# A nanobody at the histidines of an RNA phosphodiesterase

A histidine, two places before a threonine in the chain, was the landmark of this site on the RNA 2',3'-cyclic phosphodiesterase of Algiphilus sp. The pairing occurred twice, on a surface of strands and loops that also carried arginines and aromatic rings.

Target sequence: MRRPLRAAQSSAAGHDERLFFALWPDAPLRDALCRYQRHPDAGGRPIANCQLHLTLAFAGRVSPAQGQGLRDAAATVTESRFFLSLDWLDHFRATRVQWLGPRRPPDALLRLAAVLRGHCRAAGIAQPEANFQPHVTLQRQIRRPLRGAVAPALGWWVDHFVLVESGAQGRAGDYRVVSRWPLR

Starting nanobody: QVQLQESGGGLVQAGGSLRLSCAASGTISSFDGYGWYRQAPGKEREFVATIDSDGDTDYADSVKGRFTISRDNAKNTVYLQMNSLKPEDTAVYYCAVERFYGGSGSGISTYWGQGTQVTVSS

Predicted complex (target, then binder):
Amino acid sequence: MRRPLRAAQSSAAGHDERLFFALWPDAPLRDALCRYQRHPDAGGRPIANCQLHLTLAFAGRVSPAQGQGLRDAAATVTESRFFLSLDWLDHFRATRVQWLGPRRPPDALLRLAAVLRGHCRAAGIAQPEANFQPHVTLQRQIRRPLRGAVAPALGWWVDHFVLVESGAQGRAGDYRVVSRWPLR
Amino acid sequence: QVQLQESGGGLVQAGGSLRLSCAASGTISSFDGYGWYRQAPGKEREFVATIDSDGDTDYADSVKGRFTISRDNAKNTVYLQMNSLKPEDTAVYYCAVERFYGGSGSGISTYWGQGTQVTVSS
Repeated sequence: MRRPLRAAQSSAAGHDERLFFALWPDAPLRDALCRYQRHPDAGGRPIANCQLHLTLAFAGRVSPAQGQGLRDAAATVTESRFFLSLDWLDHFRATRVQWLGPRRPPDALLRLAAVLRGHCRAAGIAQPEANFQPHVTLQRQIRRPLRGAVAPALGWWVDHFVLVESGAQGRAGDYRVVSRWPLR
Repeated sequence: QVQLQESGGGLVQAGGSLRLSCAASGTISSFDGYGWYRQAPGKEREFVATIDSDGDTDYADSVKGRFTISRDNAKNTVYLQMNSLKPEDTAVYYCAVERFYGGSGSGISTYWGQGTQVTVSS
């Protein structure tokens, strides 16, 4: 039912969103990642299980018009499905972040991220010029960084990507998948 | 968005000292982590020292007690004081900075400088 039961408060309509594009693990993969967080002890604080993901492109705070533009652009993506092997533990040393990712990222993953970052730029959202390092953050504030091959590797058949809203219910780190698109 | 300029490299005799500087400029004015790395000919780039936004430092075992990392937030500059230099410290030294672009480490960007040569003669 659409209203307008009362005079709409225009100043309350159309809130900005805080958005990013990601690969979102399914329940079995999420469970495997959670177990992995507990076994290698990097001395850090684990990321909440519901927050495990691989970021493709970060948009940040966007207007309702920008958010719709990103959704429209995401619907035009024709990148192929791909297999992703999470086979390498490594870290970002200066920020003390422990992560799991592909030692050699598939070209399809790199292309998908590049396309989505391009759409963010076209929508007026600055993107970092830094190299893209695909990763799933496991821990922050680590004291004993770990680096090396993971056996067994965690396999991820990637057949879609998502748009995620952070802080949707006024809580930092409260992620909600708001849109989903298939890969070809 | 970020330019990093290393300076302070050069030729020094074993036992000597050098101080490297890395100044950040551009549209980004603050970072969450700063680091120095080095690459000797024919070898992989290796970690030397880091300092995070809380001031916590970390060092490679090979440089502990000889090298000190520090920063000046007002100047967006990170320093590496290198004392008691050895021929094994000969390398191109790179500055790197990292910045979060989201909560819980969901987005991290790393920016690298062009490097400065340090040569330690015996």

All structures and binding outcomes here were predicted, not measured. Residues were numbered sequentially along each chain rather than by an antibody scheme.

The starting nanobody made most of its contacts through its third binding loop, CDR3, while CDR2 aspartates paired with target Arg93 and Arg96. Each design was built from and compared with the best so far, called the reference.

## Ser104Met

Methionine replaced CDR3 Ser104, which had hydrogen-bonded to target Gln51. The substitution was predicted to impair binding and was dropped. No reliable pose emerged, but the position may have needed a polar side chain.

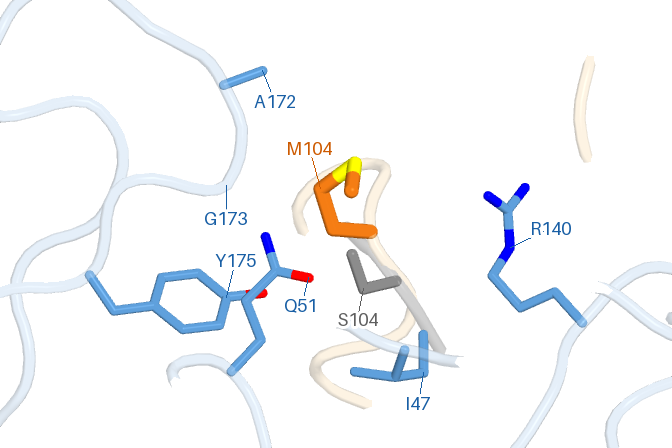
Ser104Met near target Gln51 and Arg140, with the old side chain gray, the new one orange and target residues blue. These views use one predicted model apiece and draw its polar contacts as dashes; the text goes by what most predictions agree on, which may be fewer bonds.

## Ile108Phe

CDR3 Ile108, which rested against target Phe92 and Val97, became phenylalanine. This was computed to be unfavorable, so isoleucine stayed. The nanobody could not be placed with confidence; perhaps the ring was too bulky for this hydrophobic patch.

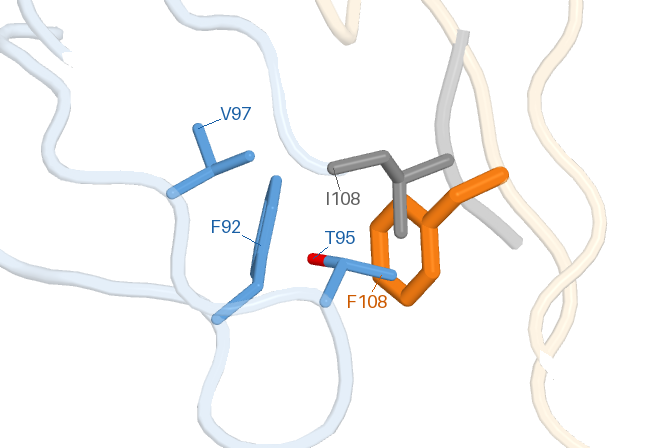
Ile108Phe beside target Phe92, Thr95 and Val97.

## Asp52Ser

In CDR2, serine replaced Asp52, a salt-bridge partner of target Arg96. A predicted gain made this design the reference. Ser52 only grazed target Ala94, which did not explain the gain, although binder Asp56, also paired with Arg96, may have made the lost charge dispensable.

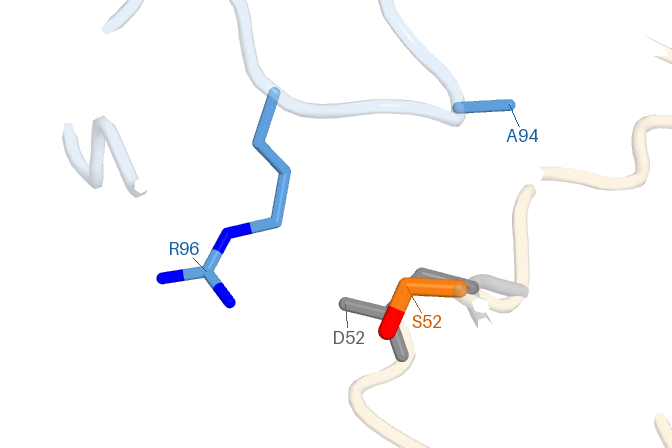
Asp52Ser with target Ala94 and Arg96.

## Gly107Ala

CDR3 Gly107, in faint contact with target Thr55 and His135, became alanine. The substitution was predicted to improve binding and was kept. Ala107 packed against Thr55, and binder Glu98 gained a hydrogen bond to the backbone of target Arg93. The methyl group probably filled a small gap or steadied the loop.

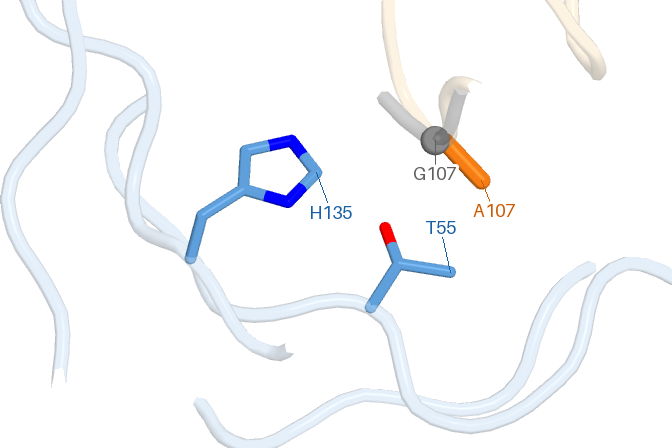
Gly107Ala beside target Thr55 and His135.

## Ser109Tyr

Tyrosine replaced CDR3 Ser109, which had brushed target Pro128 and Ala130. Predicted binding was essentially unchanged, and serine remained. The ring lay against both residues, suggesting that extra packing there was worth little.

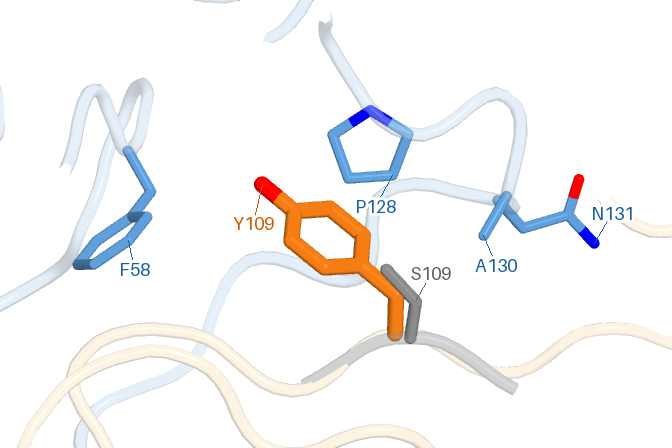
Ser109Tyr near target Pro128 and Ala130.

## Ser104Asp and Ser106Tyr

Two CDR3 serines changed: Ser104, lightly touching target Arg140, Ala172 and Tyr175, became aspartate, and Ser106, whose backbone hydrogen-bonded to target Thr55, became tyrosine. A large predicted loss ruled out the pair. No dependable pose was found. Tyrosine may have crowded the backbone contact, but neither substitution was tested alone.

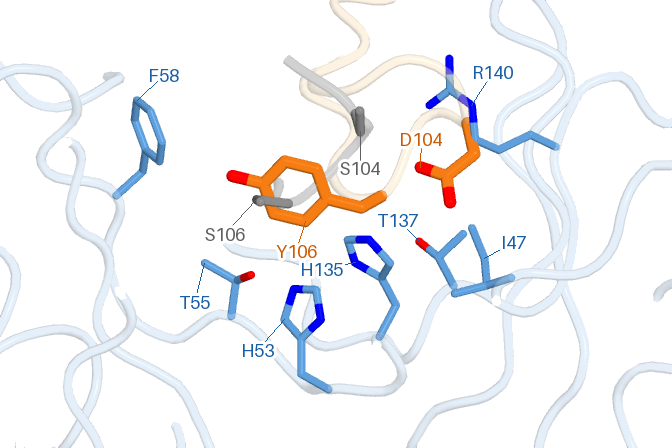
Ser104Asp and Ser106Tyr laid onto the reference pose, near target His53, Thr55 and Arg140.

## Gly105Gln

Glutamine replaced CDR3 Gly105, then in marginal contact with target His135, Thr137 and Arg140. The design was computed to be strongly unfavorable and was discarded. Its pose was uncertain, but a side chain plausibly obstructed the close backbone approach that glycine allowed.

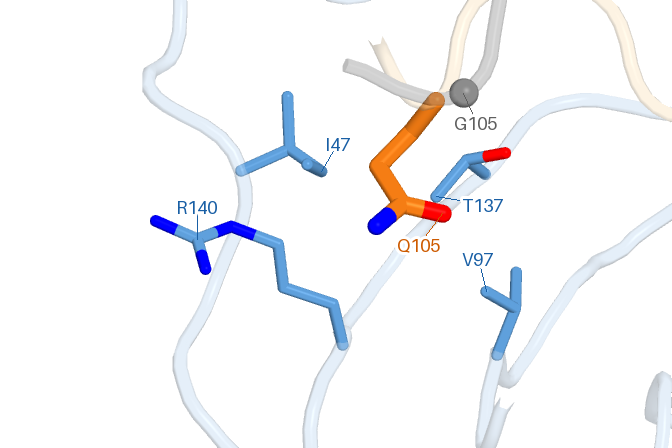
Gly105Gln among target Val97, Thr137 and Arg140.

## Tyr101Arg and Ser106Tyr

CDR3 Tyr101, packed against target Phe58 and Pro128, became arginine, while Ser106, bonded through its backbone to target Thr55, became tyrosine. Together they were predicted to impair binding severely, and the reference stood.

The nanobody adopted a different pose, with Tyr106 against target Arg103 and Arg101 lacking a stable partner. Lost aromatic packing, added bulk or both could have been responsible.

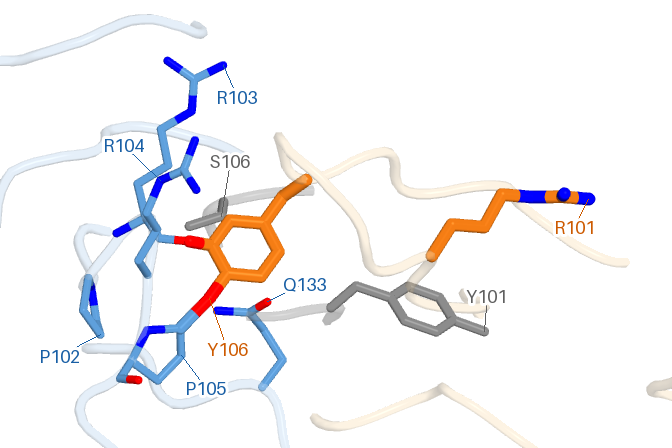
Tyr101Arg and Ser106Tyr near target Arg103 and Gln133, with the reference laid onto this design's pose.

## Ser104Glu

Ser104, still only skimming target Arg140, Ala172 and Tyr175, became glutamate. The result was a large predicted gain and a new reference.

Glu104 formed salt bridges with target Arg45 and Arg140, packed against Ile47 and Arg140, and hydrogen-bonded through its backbone to Thr137. Because the similarly long methionine had been unfavorable, charge delivered to the arginines was the likely benefit. The shorter aspartate, tried only alongside Ser106Tyr, could not be judged separately.

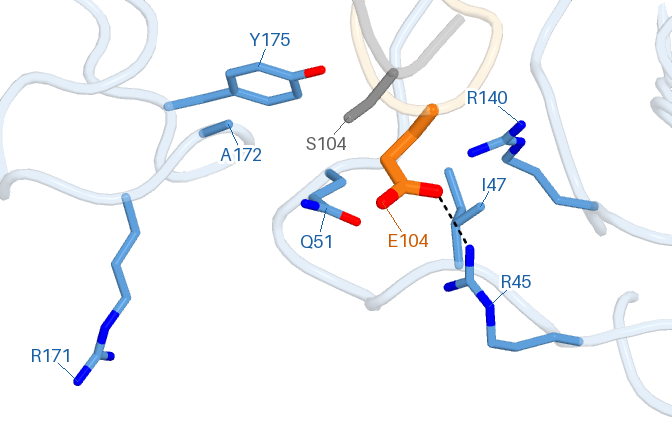
Ser104Glu with target Arg45, Ile47 and Arg140.

## Phe100Arg

Arginine replaced CDR3 Phe100, which had leaned on target Thr95 and Arg140. This was computed to be highly unfavorable and was not retained. In a shifted pose, Arg100 met target Phe92 and Gln133, while binder Gly105 lost its backbone bond to His135 and binder Ala107 its packing against Phe58. Repulsion from target Arg140 may have displaced the loop.

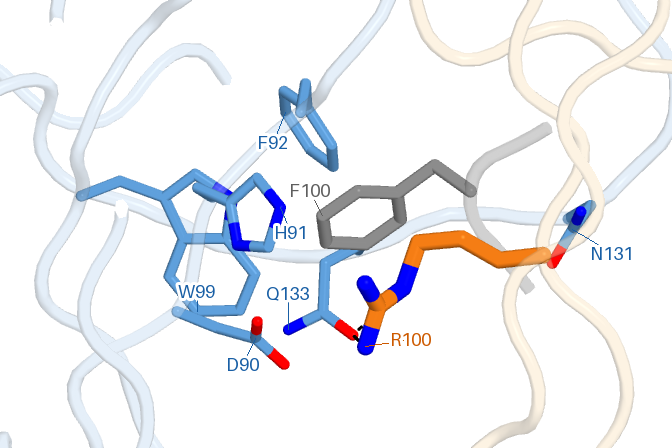
Phe100Arg near target Phe92 and Gln133, with the reference laid onto this design's pose.

## Phe31Lys and Phe100Pro

Lysine replaced CDR1 Phe31, which had no consistent target contact, and proline replaced Phe100, which lay against target Thr95 and Arg140. The pair was predicted to improve binding, and both were carried forward.

Lys31 also lacked a steady partner, and Pro100 kept only the Thr95 contact, so the contacts left the gain unexplained. Proline might have stiffened CDR3 in a suitable shape, but the two effects were not separated.

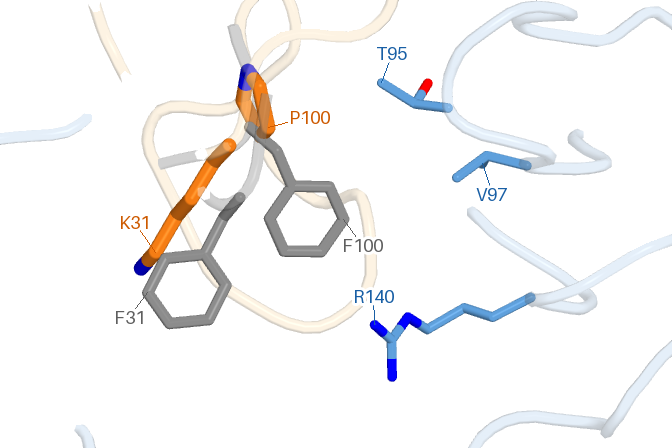
The Phe31Lys and Phe100Pro design around target Thr95, Val97 and Arg140.

## Pro100Leu

Pro100, resting on target Thr95, became leucine. A predicted loss left proline in place. Leu100 still touched Thr95, but binder Glu104 no longer packed against target Arg140. Proline's constrained backbone may therefore have helped position residues farther along the loop.

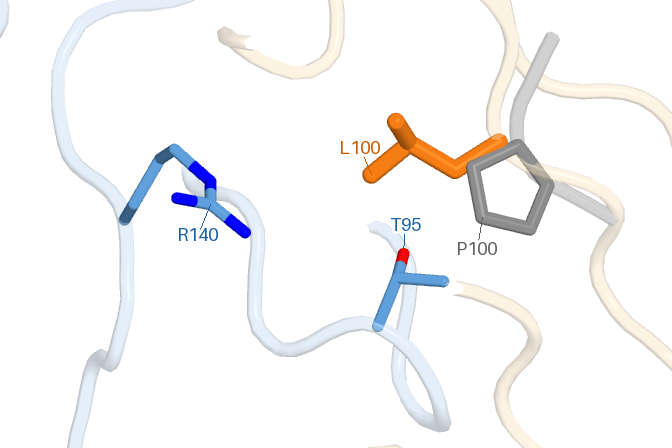
Pro100Leu beside target Thr95 and Arg140.

## Tyr111Phe

Phenylalanine replaced CDR3 Tyr111, which sat against target Ala130. The substitution was computed to be about neutral, and the reference kept tyrosine. Phe111 contacted target Pro128 and Ala130, so the hydroxyl appeared to contribute little.

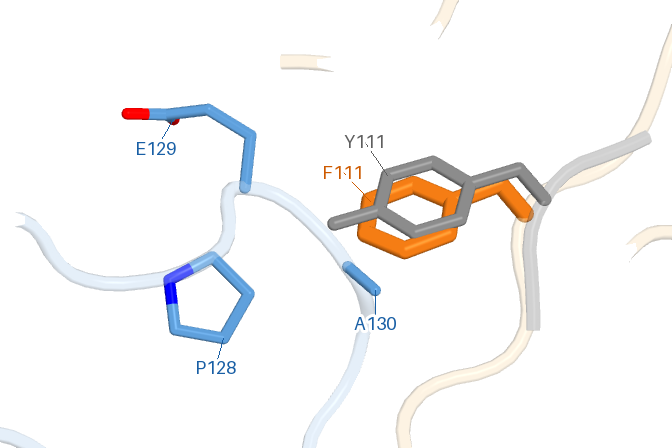
Tyr111Phe with target Pro128, Glu129 and Ala130.

## Glu98Tyr and Gly102Lys

In CDR3, Glu98 became tyrosine and Gly102 became lysine. Glu98 had packed against target Phe92 and Ala94 and hydrogen-bonded to Thr95 and the backbone of Arg93, Ala94 and Thr95; Gly102 had merely grazed target Phe58. The design was predicted to impair binding greatly and was set aside.

No trustworthy pose resulted. Losing a carboxylate that could accept several hydrogen bonds was a likely cause, though lysine may have contributed.

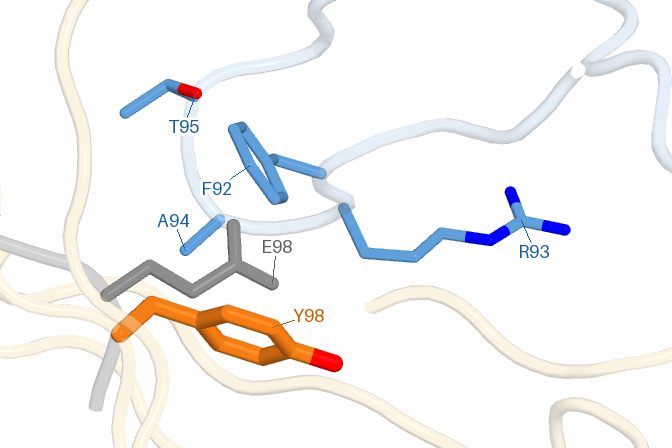
Glu98Tyr beside target Phe92, Arg93, Ala94 and Thr95.

## Gly105Asp

Aspartate replaced Gly105, whose backbone now hydrogen-bonded to target His135 and Thr137. Computed to be unfavorable, it was not adopted.

Asp105 packed against target Val97, Thr137 and Arg140 and formed a salt bridge with Arg140. However, the backbone bonds disappeared, as did the packing of binder Glu104 against Arg140. As with glutamine, a side chain here seemed to cost more than it supplied.

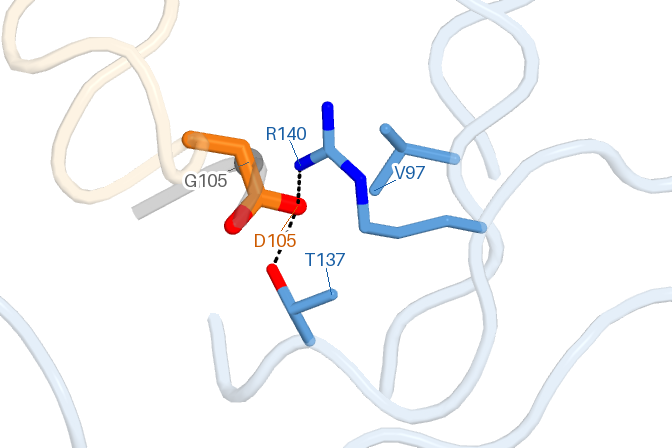
Gly105Asp among target Val97, Thr137 and Arg140.

## Asp56Glu and Glu98Phe

CDR2 Asp56, salt-bridged to target Arg96, became glutamate, and Glu98, engaged with target Phe92 through Thr95, became phenylalanine. The predicted loss was large, and neither was kept. The pose could not be established. Phenylalanine's inability to replace the glutamate's hydrogen bonds offered a plausible reason, although Asp56Glu could not be excluded.

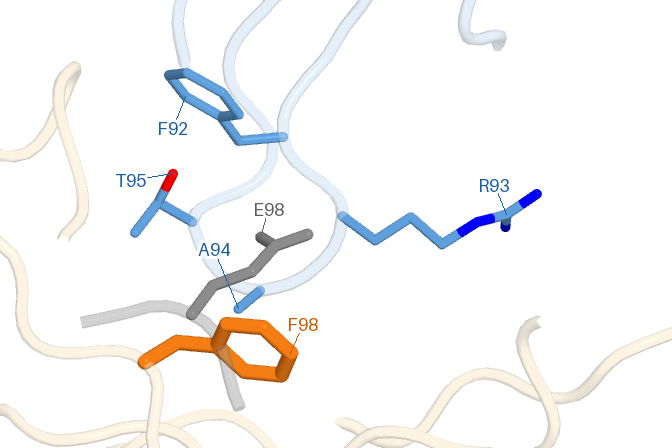
Glu98Phe beside target Phe92, Arg93, Ala94 and Thr95.

## The resulting nanobody

The best design carried Phe31Lys, Asp52Ser, Phe100Pro, Ser104Glu and Gly107Ala. It showed a large predicted gain over the start, with a confidently modelled interface.

Final sequence: QVQLQESGGGLVQAGGSLRLSCAASGTISSKDGYGWYRQAPGKEREFVATISSDGDTDYADSVKGRFTISRDNAKNTVYLQMNSLKPEDTAVYYCAVERPYGGEGSAISTYWGQGTQVTVSS

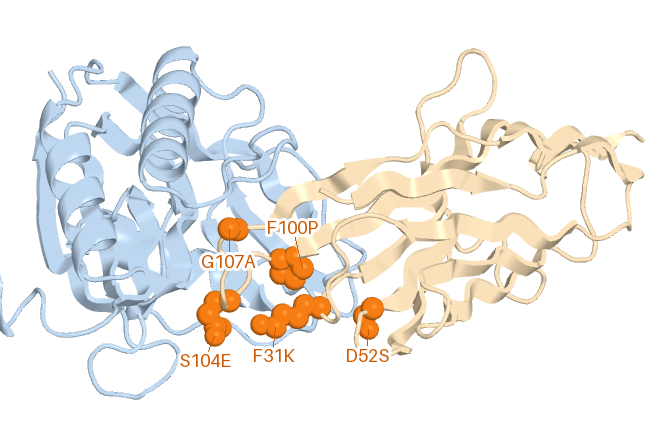
The final complex, with the target pale blue, the nanobody pale orange and side chains differing from the start as orange spheres.

## What the target asked of a binder

The predictions favored well-placed acidic side chains: Glu104 reaching target Arg140, and Glu98 hydrogen-bonding to the target's Arg93 to Thr95 loop. Binder Asp56 and Asp58 retained salt bridges to target Arg96 and Arg93, respectively, whereas serine was preferred to aspartate at position 52.

They also favored a compact Gly105, Ser106 and Ala107 stretch against the target's histidines and threonines, and proline at binder position 100. Hydrophobic contact came from Tyr101 on target Phe58 and Pro128, and from Ile108 on target Phe92 and Val97. Changes at binder positions 109 and 111 made little difference.

The predictions argued against arginine or leucine at 100, methionine at 104, glutamine or aspartate at 105, and phenylalanine at 108. On the weaker evidence of paired substitutions, they also disfavored aromatic rings at 98 and 106 and positive charges at 101 and 102.